# Mutating a minibinder against a Ralstonia OmpA/MotB family protein

The starting design is an 83-residue helical minibinder that lays its second and third helices against an OmpA/MotB family protein from Ralstonia.

Target sequence: MEARAALRSMTVSGGFASGRADLMPMLARQLDRLATVLADTRGKVIVLGHTDDAPGPRDRMESNLALSTLRATAVARHLQERRIASDRLSIIGRGAKDPVGDNRTAAGRALNRRVEIVLENEPM

Starting binder: MSEKEWLKKQVKKVKKKVLAAVEKGKVPKFELMKMLQKGFQNIRKEVKKRGLEDVSEEDIMDGFDVVFKAVQKALKKFRKKKK

Here is the predicted structure of the unmutated complex.
């Protein structure tokens, strides 16, 4: 079974604190588990950072792009510390461009504050 | 029943679904992990929809780890039989 038409990606659930890129303990737990799975793979690992559309004024980051990039960096660094080779890892900040939840609701915004892990060039 | 018992039932449902995929033997490990993540995302949505205040994120992640460990055990057994 191939997944060539659909990129192999997953969302690593977990809130980042508002306006922060530090990994909360629950996200770190998820990443530890993901790292064991990624260790059995060989392709490129793209870390995509995301934000909500910032409904409050408290997001002090210059832009959602910068915040999403810092979040992706923190995740990639954690994976590297868990022995994922750095030459497999790349980082992309997406800002608020790719919502998956309804930004009009608190629940939807929490879904949008996420990191996606994309596995590329895995043998199909 | 308690909210935590409700959670245990949802965790069992996700576990059953992912273990069934392991038994098929054609699903890559990354896709099994994706199924697990999606299953628990759906649990989070339902917890919020139902207003289950006694179910914490820690409770949900404990359930996630239970299923993850079960899947890893099943994969080891499946690979041993194949070899």

From helix 2, the binder's F30, M33 and K34 meet the target's strand around M10, while its K29 pairs with target D40. Helix 3 follows the target helix bearing M26, R29, R33 and V37.

All structures and outcomes here come from computer prediction rather than experiment. Each variant is compared with the baseline, the best design up to that point.

## F30L

Would you keep the F30L variant or drop it? Drop it; predicted binding suffers badly. The binder's F30 rests against target R8, S9, M10, L38 and L119, and with leucine no reliable complex emerges. The smaller side chain probably cannot fill this largely hydrophobic site.

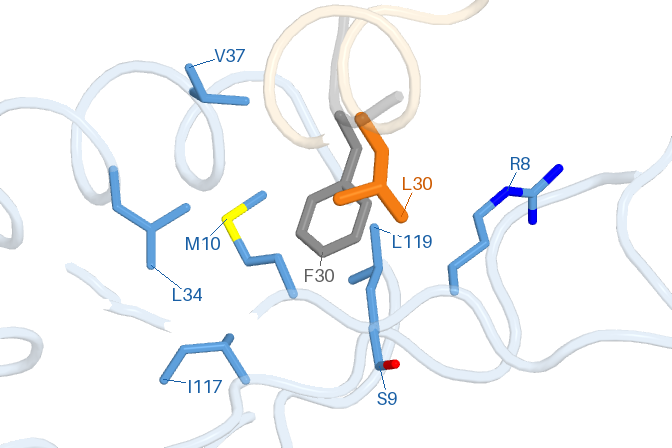
F30L overlaid on the earlier pose near target M10 and L119, with the old side chain gray, the new one orange and target residues blue. The close-ups each come from a single predicted structure, whose polar contacts are dashed; the text follows the consensus of the predictions, so the two can differ.

## F30Y, Q41M and E58Y

Suppose someone swapped in F30Y, Q41M and E58Y. Would that be an upgrade? No, a steep predicted downgrade, with no dependable placement of the binder. Its Q41 only grazes target T11 and S13, and its E58 target M26 and R29. A tyrosine hydroxyl may suit F30's greasy site poorly, but no single mutation can be blamed.

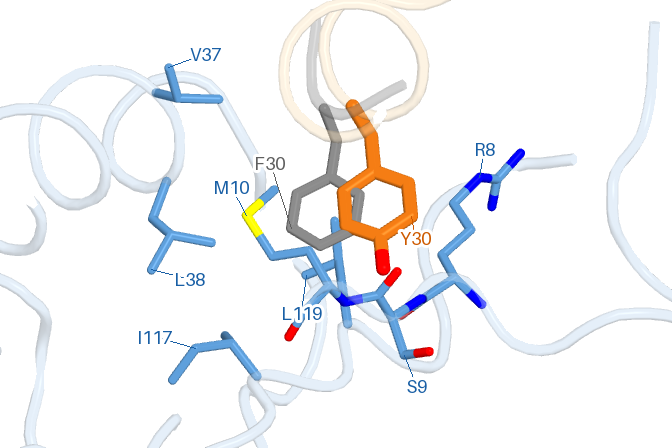
F30Y overlaid on the earlier pose near target M10, L38 and L119.

## M33F

If M33F were adopted, would it be worth keeping? Not especially; predicted binding barely changes. Phenylalanine covers the same target residues as methionine: M10, R33, L34 and V37. The binder's F30 also reaches target L34, and its E31 pairs with target R8, to no clear benefit. Either large hydrophobic side chain seems to fit, and methionine stays.

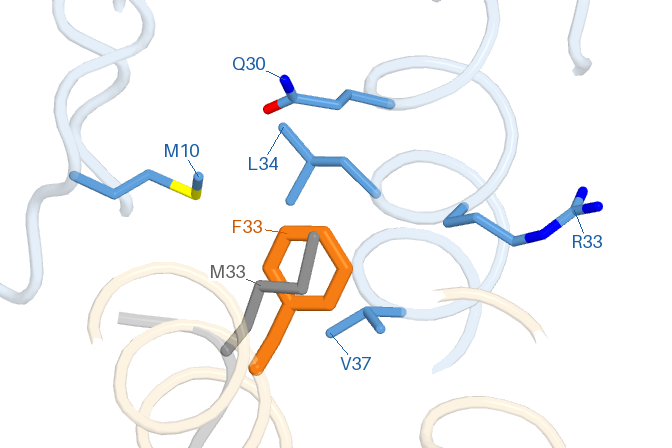
M33F beside target M10, R33, L34 and V37.

## E58W

Keep E58W or drop it? Drop it; binding is predicted to suffer greatly. The binder's E58 merely brushes target M26 and R29, yet tryptophan leaves the complex unresolved. Crowding or the loss of a negative charge near the arginine could matter, but such light contacts do not explain the result.

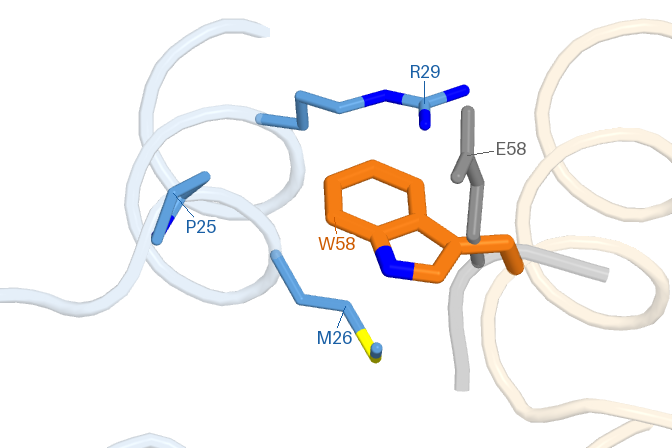
E58W beside target P25, M26 and R29.

## Q37V

Would swapping in Q37V be an upgrade? Yes, a predicted upgrade, and it enters the baseline. The binder's glutamine skims target M10, T11, V12 and Q30, and valine skims all but V12. Elsewhere, binder E31 gains packing and a salt bridge with target R8. A compact nonpolar side chain may let the helix settle better, though valine's own contacts do not show why.

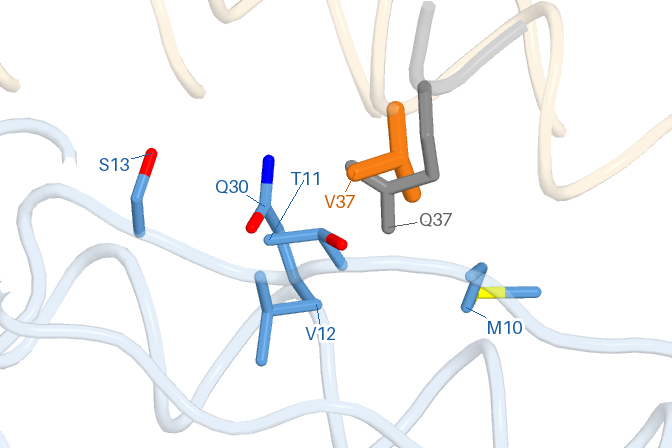
Q37V beside target M10, T11, V12 and Q30.

## K34F

If K34F were adopted, would it be worth keeping? No, predicted binding declines sharply, and the binder finds no convincing position. Its K34 lies against target S9 and M10 and hydrogen-bonds to the S9 backbone. Phenylalanine cannot donate that bond, a likely reason for the loss.

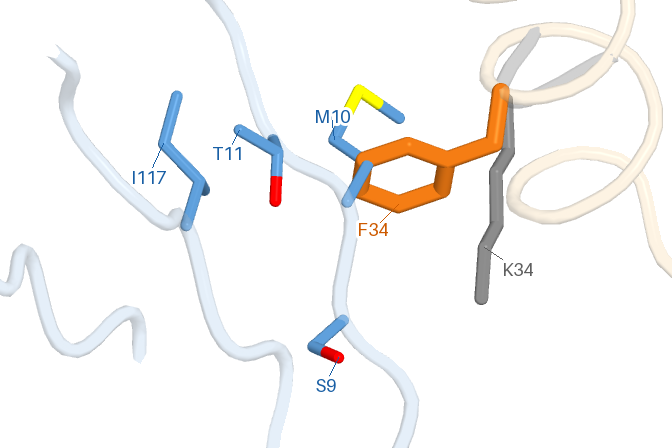
K34F overlaid on the earlier pose near target S9 and M10.

## F68A

Would you keep the F68A variant? Drop it; modelled binding suffers heavily. The binder's F68 covers target R33 and V37, whereas alanine yields no trustworthy complex. A methyl group presumably cannot replace a ring lying against valine and the arginine's long side chain.

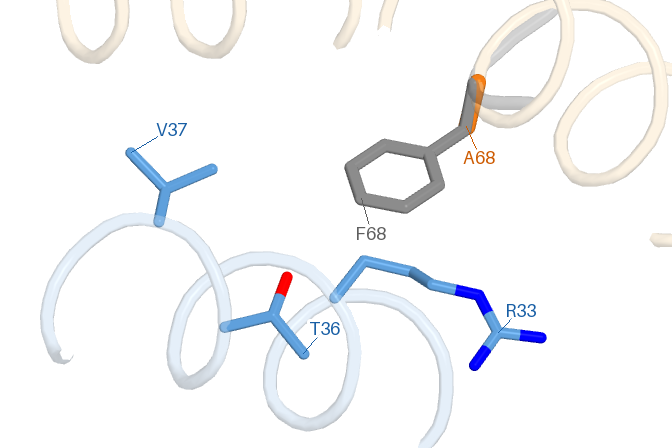
F68A overlaid on the earlier pose near target R33, T36 and V37.

## K34H

Suppose K34H were swapped in. Would that be an upgrade? No, a predicted downgrade. Histidine still meets target M10 but loses lysine's packing and hydrogen bond at target S9, and binder E31 lets go of target R8. Both rings tried here fare worse than lysine, suggesting that this strand favors a long, flexible hydrogen-bond donor.

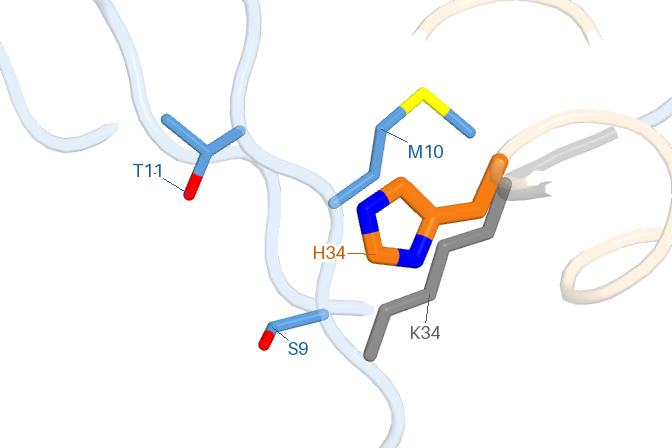
K34H beside target S9, M10 and T11.

## F64H

Would F64H be worth adopting? No, binding is expected to decline with it. The binder's F64 presses against target Q30 and R33, while histidine holds no lasting contact. The smaller, more polar ring seems a poor substitute against this helix.

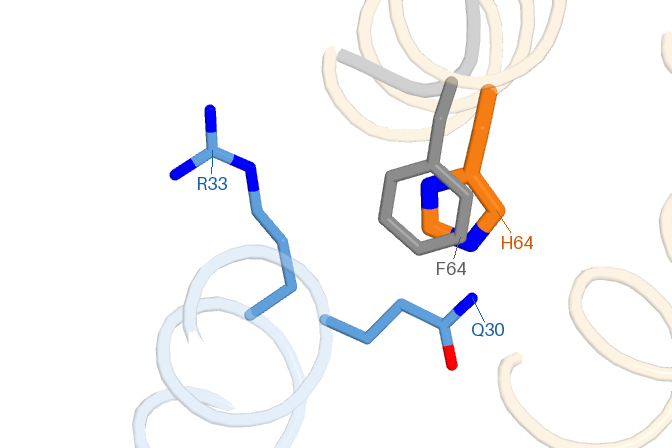
F64H beside target Q30 and R33.

## P28I

Would you keep P28I or drop it? Either way; predicted binding hardly shifts. In the binder loop before helix 2, proline just grazes target R8 and isoleucine sits against it more fully. That extra contact apparently adds little, and proline remains.

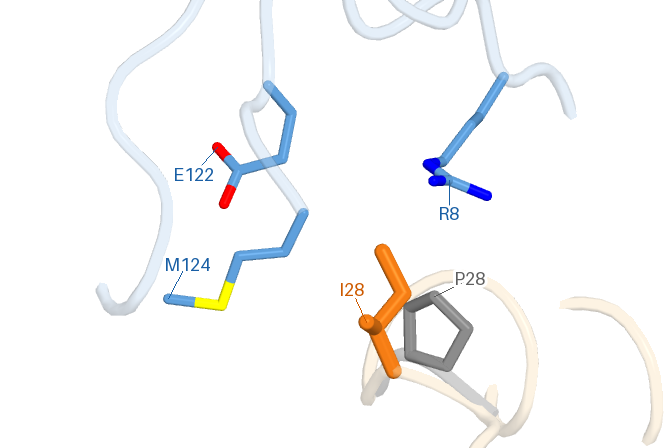
P28I beside target R8, E122 and M124.

## K29E, V37Q and M61L

Suppose someone combined K29E, V37Q and M61L. Would that be an upgrade? No, a large predicted downgrade, without a credible bound arrangement. K29E turns a salt bridge with target D40 into a potential repulsion. V37Q undoes the earlier gain, and M61L alters a side chain resting on target M26, R29 and Q30. The charge reversal is a plausible cause, but it is not tested alone.

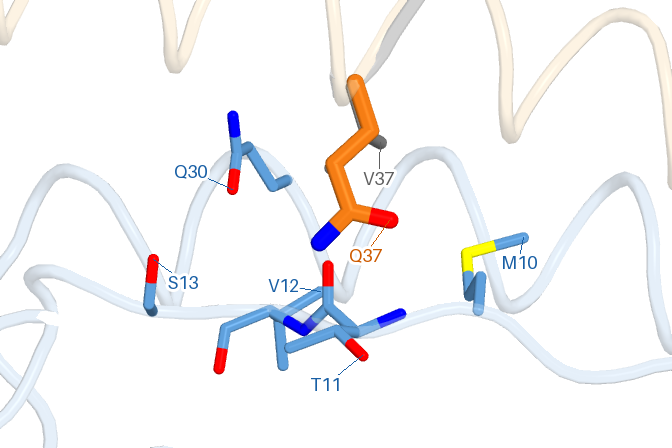
V37Q overlaid on the earlier pose near target M10, V12 and Q30.

## F68P

If F68P were adopted, would it be worth keeping? No, predicted binding falls a long way, and the binder's placement becomes uncertain. Proline removes the ring from target R33 and V37 and may also distort helix 3. Since alanine fares similarly, the missing ring could be explanation enough.

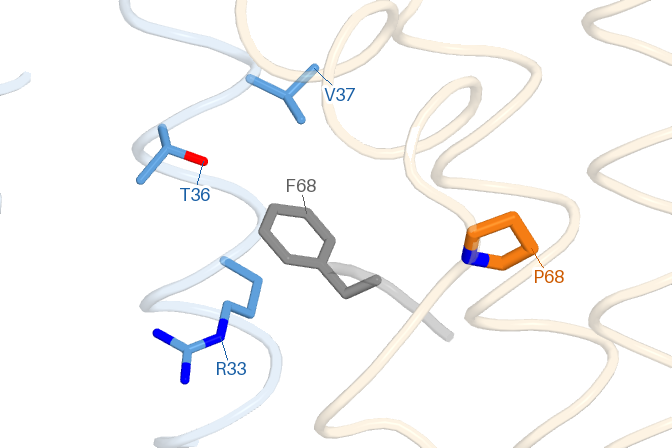
F68P overlaid on the earlier pose near target R33, T36 and V37.

## R44Q

Keep the R44Q variant or drop it? Keep it; predicted binding improves, making this the baseline. Arginine and glutamine both rest on target M26, but the contacts around them shift. Binder Q41 gains target V12, binder M61 gains target P25, and binder F64 gains target M26, while binder D62 loses its salt bridge to target R29. A shorter, neutral side chain may let the helices nestle closer around this hydrophobic spot.

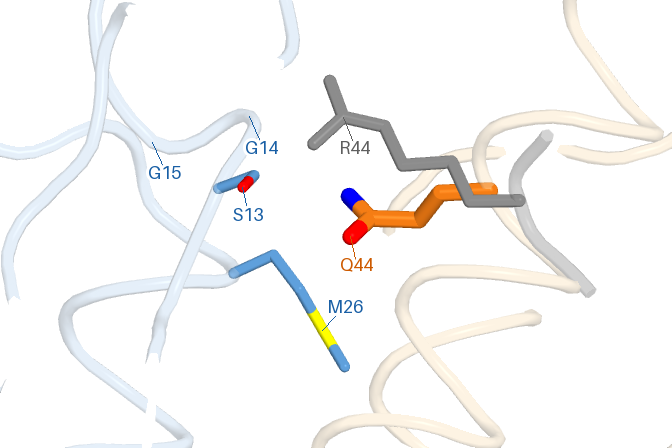
R44Q beside target S13, G14, G15 and M26.

## V27T

Would swapping in V27T be an upgrade? No, more of a wash in the prediction. Neither side chain in this binder loop keeps contact with the target, so the added hydroxyl probably has nothing to offer the interface. Valine stays.

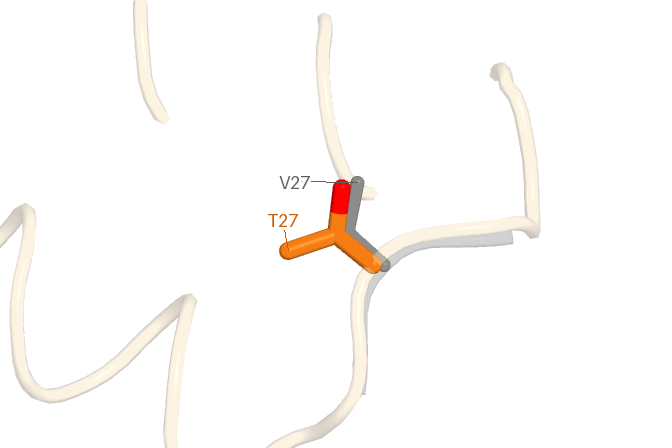
V27T, with no target residue close enough to draw.

## Q41Y, K45M and M61I

If Q41Y, K45M and M61I were adopted together, would they be worth keeping? Yes, predicted binding improves, and all three join the baseline. Tyrosine trades glutamine's contact with target V12 for target S13 and L111. Binder position 45 has no lasting contact before or after, and I61 keeps methionine's contacts with target P25, M26 and R29.

Binder M33 also gains target Q30, although binder K69 comes near the like-charged target R33. The tyrosine's broad ring may help by reaching L111, but the credit belongs to the group.

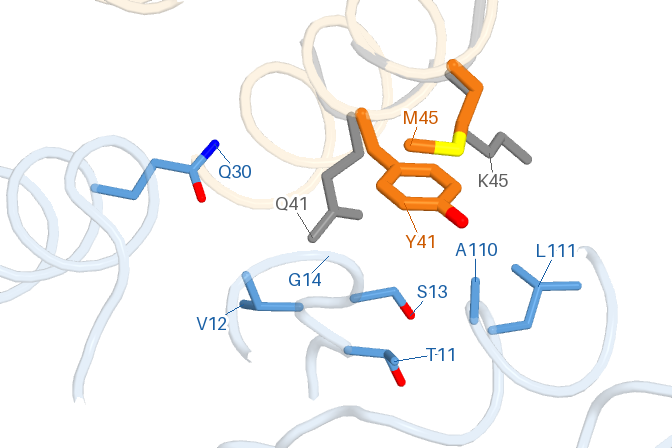
Q41Y and K45M, shown with target V12, S13, A110 and L111.

## P28L

Would you keep P28L or drop it? Either way; computed binding stays about level. The binder's proline already lies against target R8 in this baseline, and leucine does the same. As with isoleucine, a larger hydrophobic side chain seems to add little, so proline is retained.

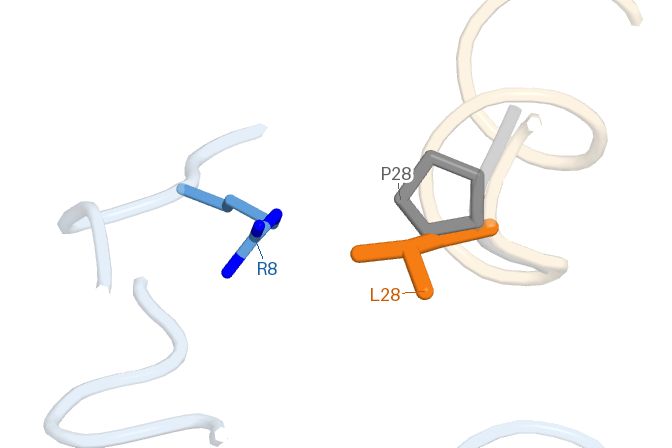
P28L beside target R8.

## M33S

Suppose someone swapped in M33S. Would that be an upgrade? No, a major predicted downgrade, leaving no well-defined complex. The binder's M33 nestles among target M10, Q30, R33 and L34. Phenylalanine is tolerated earlier, so small, polar serine probably lacks the hydrophobic bulk this site favors.

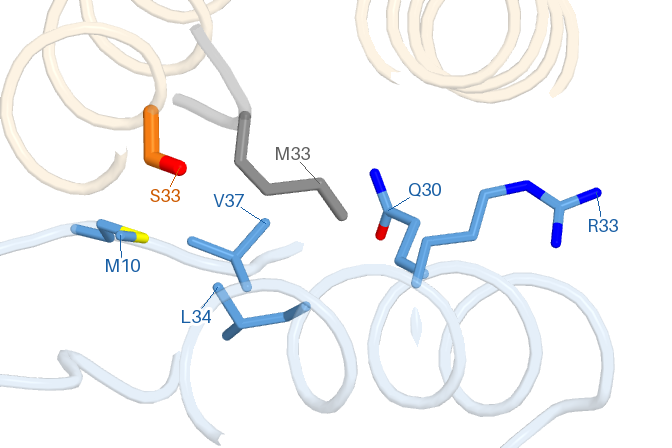
M33S beside target M10, Q30, R33 and L34.

## The resulting design

The best design carries Q37V, Q41Y, R44Q, K45M and M61I. Its predicted binding is far better than that of the starting design, and its interface is modelled with confidence.

Final binder: MSEKEWLKKQVKKVKKKVLAAVEKGKVPKFELMKMLVKGFYNIQMEVKKRGLEDVSEEDIIDGFDVVFKAVQKALKKFRKKKK

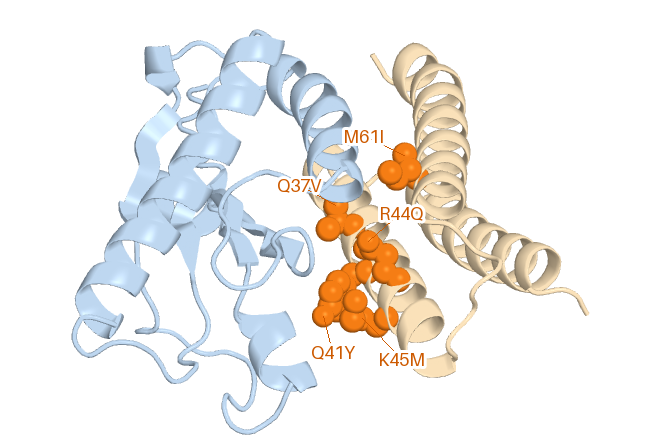
The whole final complex, with the target pale blue, the binder pale orange and side chains that differ from the start as orange spheres.

## What this target wants from a binder

The predictions favor large hydrophobic side chains at the center of the interface. Binder position 30 prefers phenylalanine against target M10, L38 and L119, and position 33 accepts methionine or phenylalanine near target M10 and L34. Binder positions 64 and 68 favor phenylalanine along target R33.

Around that core, the predictions favor lysine at binder position 34, reaching the target's S9 backbone, along with valine at 37 and glutamine at 44. Y41, M45 and I61 are supported only as a set. The best model also pairs binder K29 with target D40, binder E31 with target R8, and binder D65 with target R29 and R33, though none of these salt bridges is tested alone.

The predictions argue against shrinking the central hydrophobic side chains or making them polar, and against a ring at binder position 34 or tryptophan at 58. The mutations tried at loop positions 27 and 28 make little predicted difference.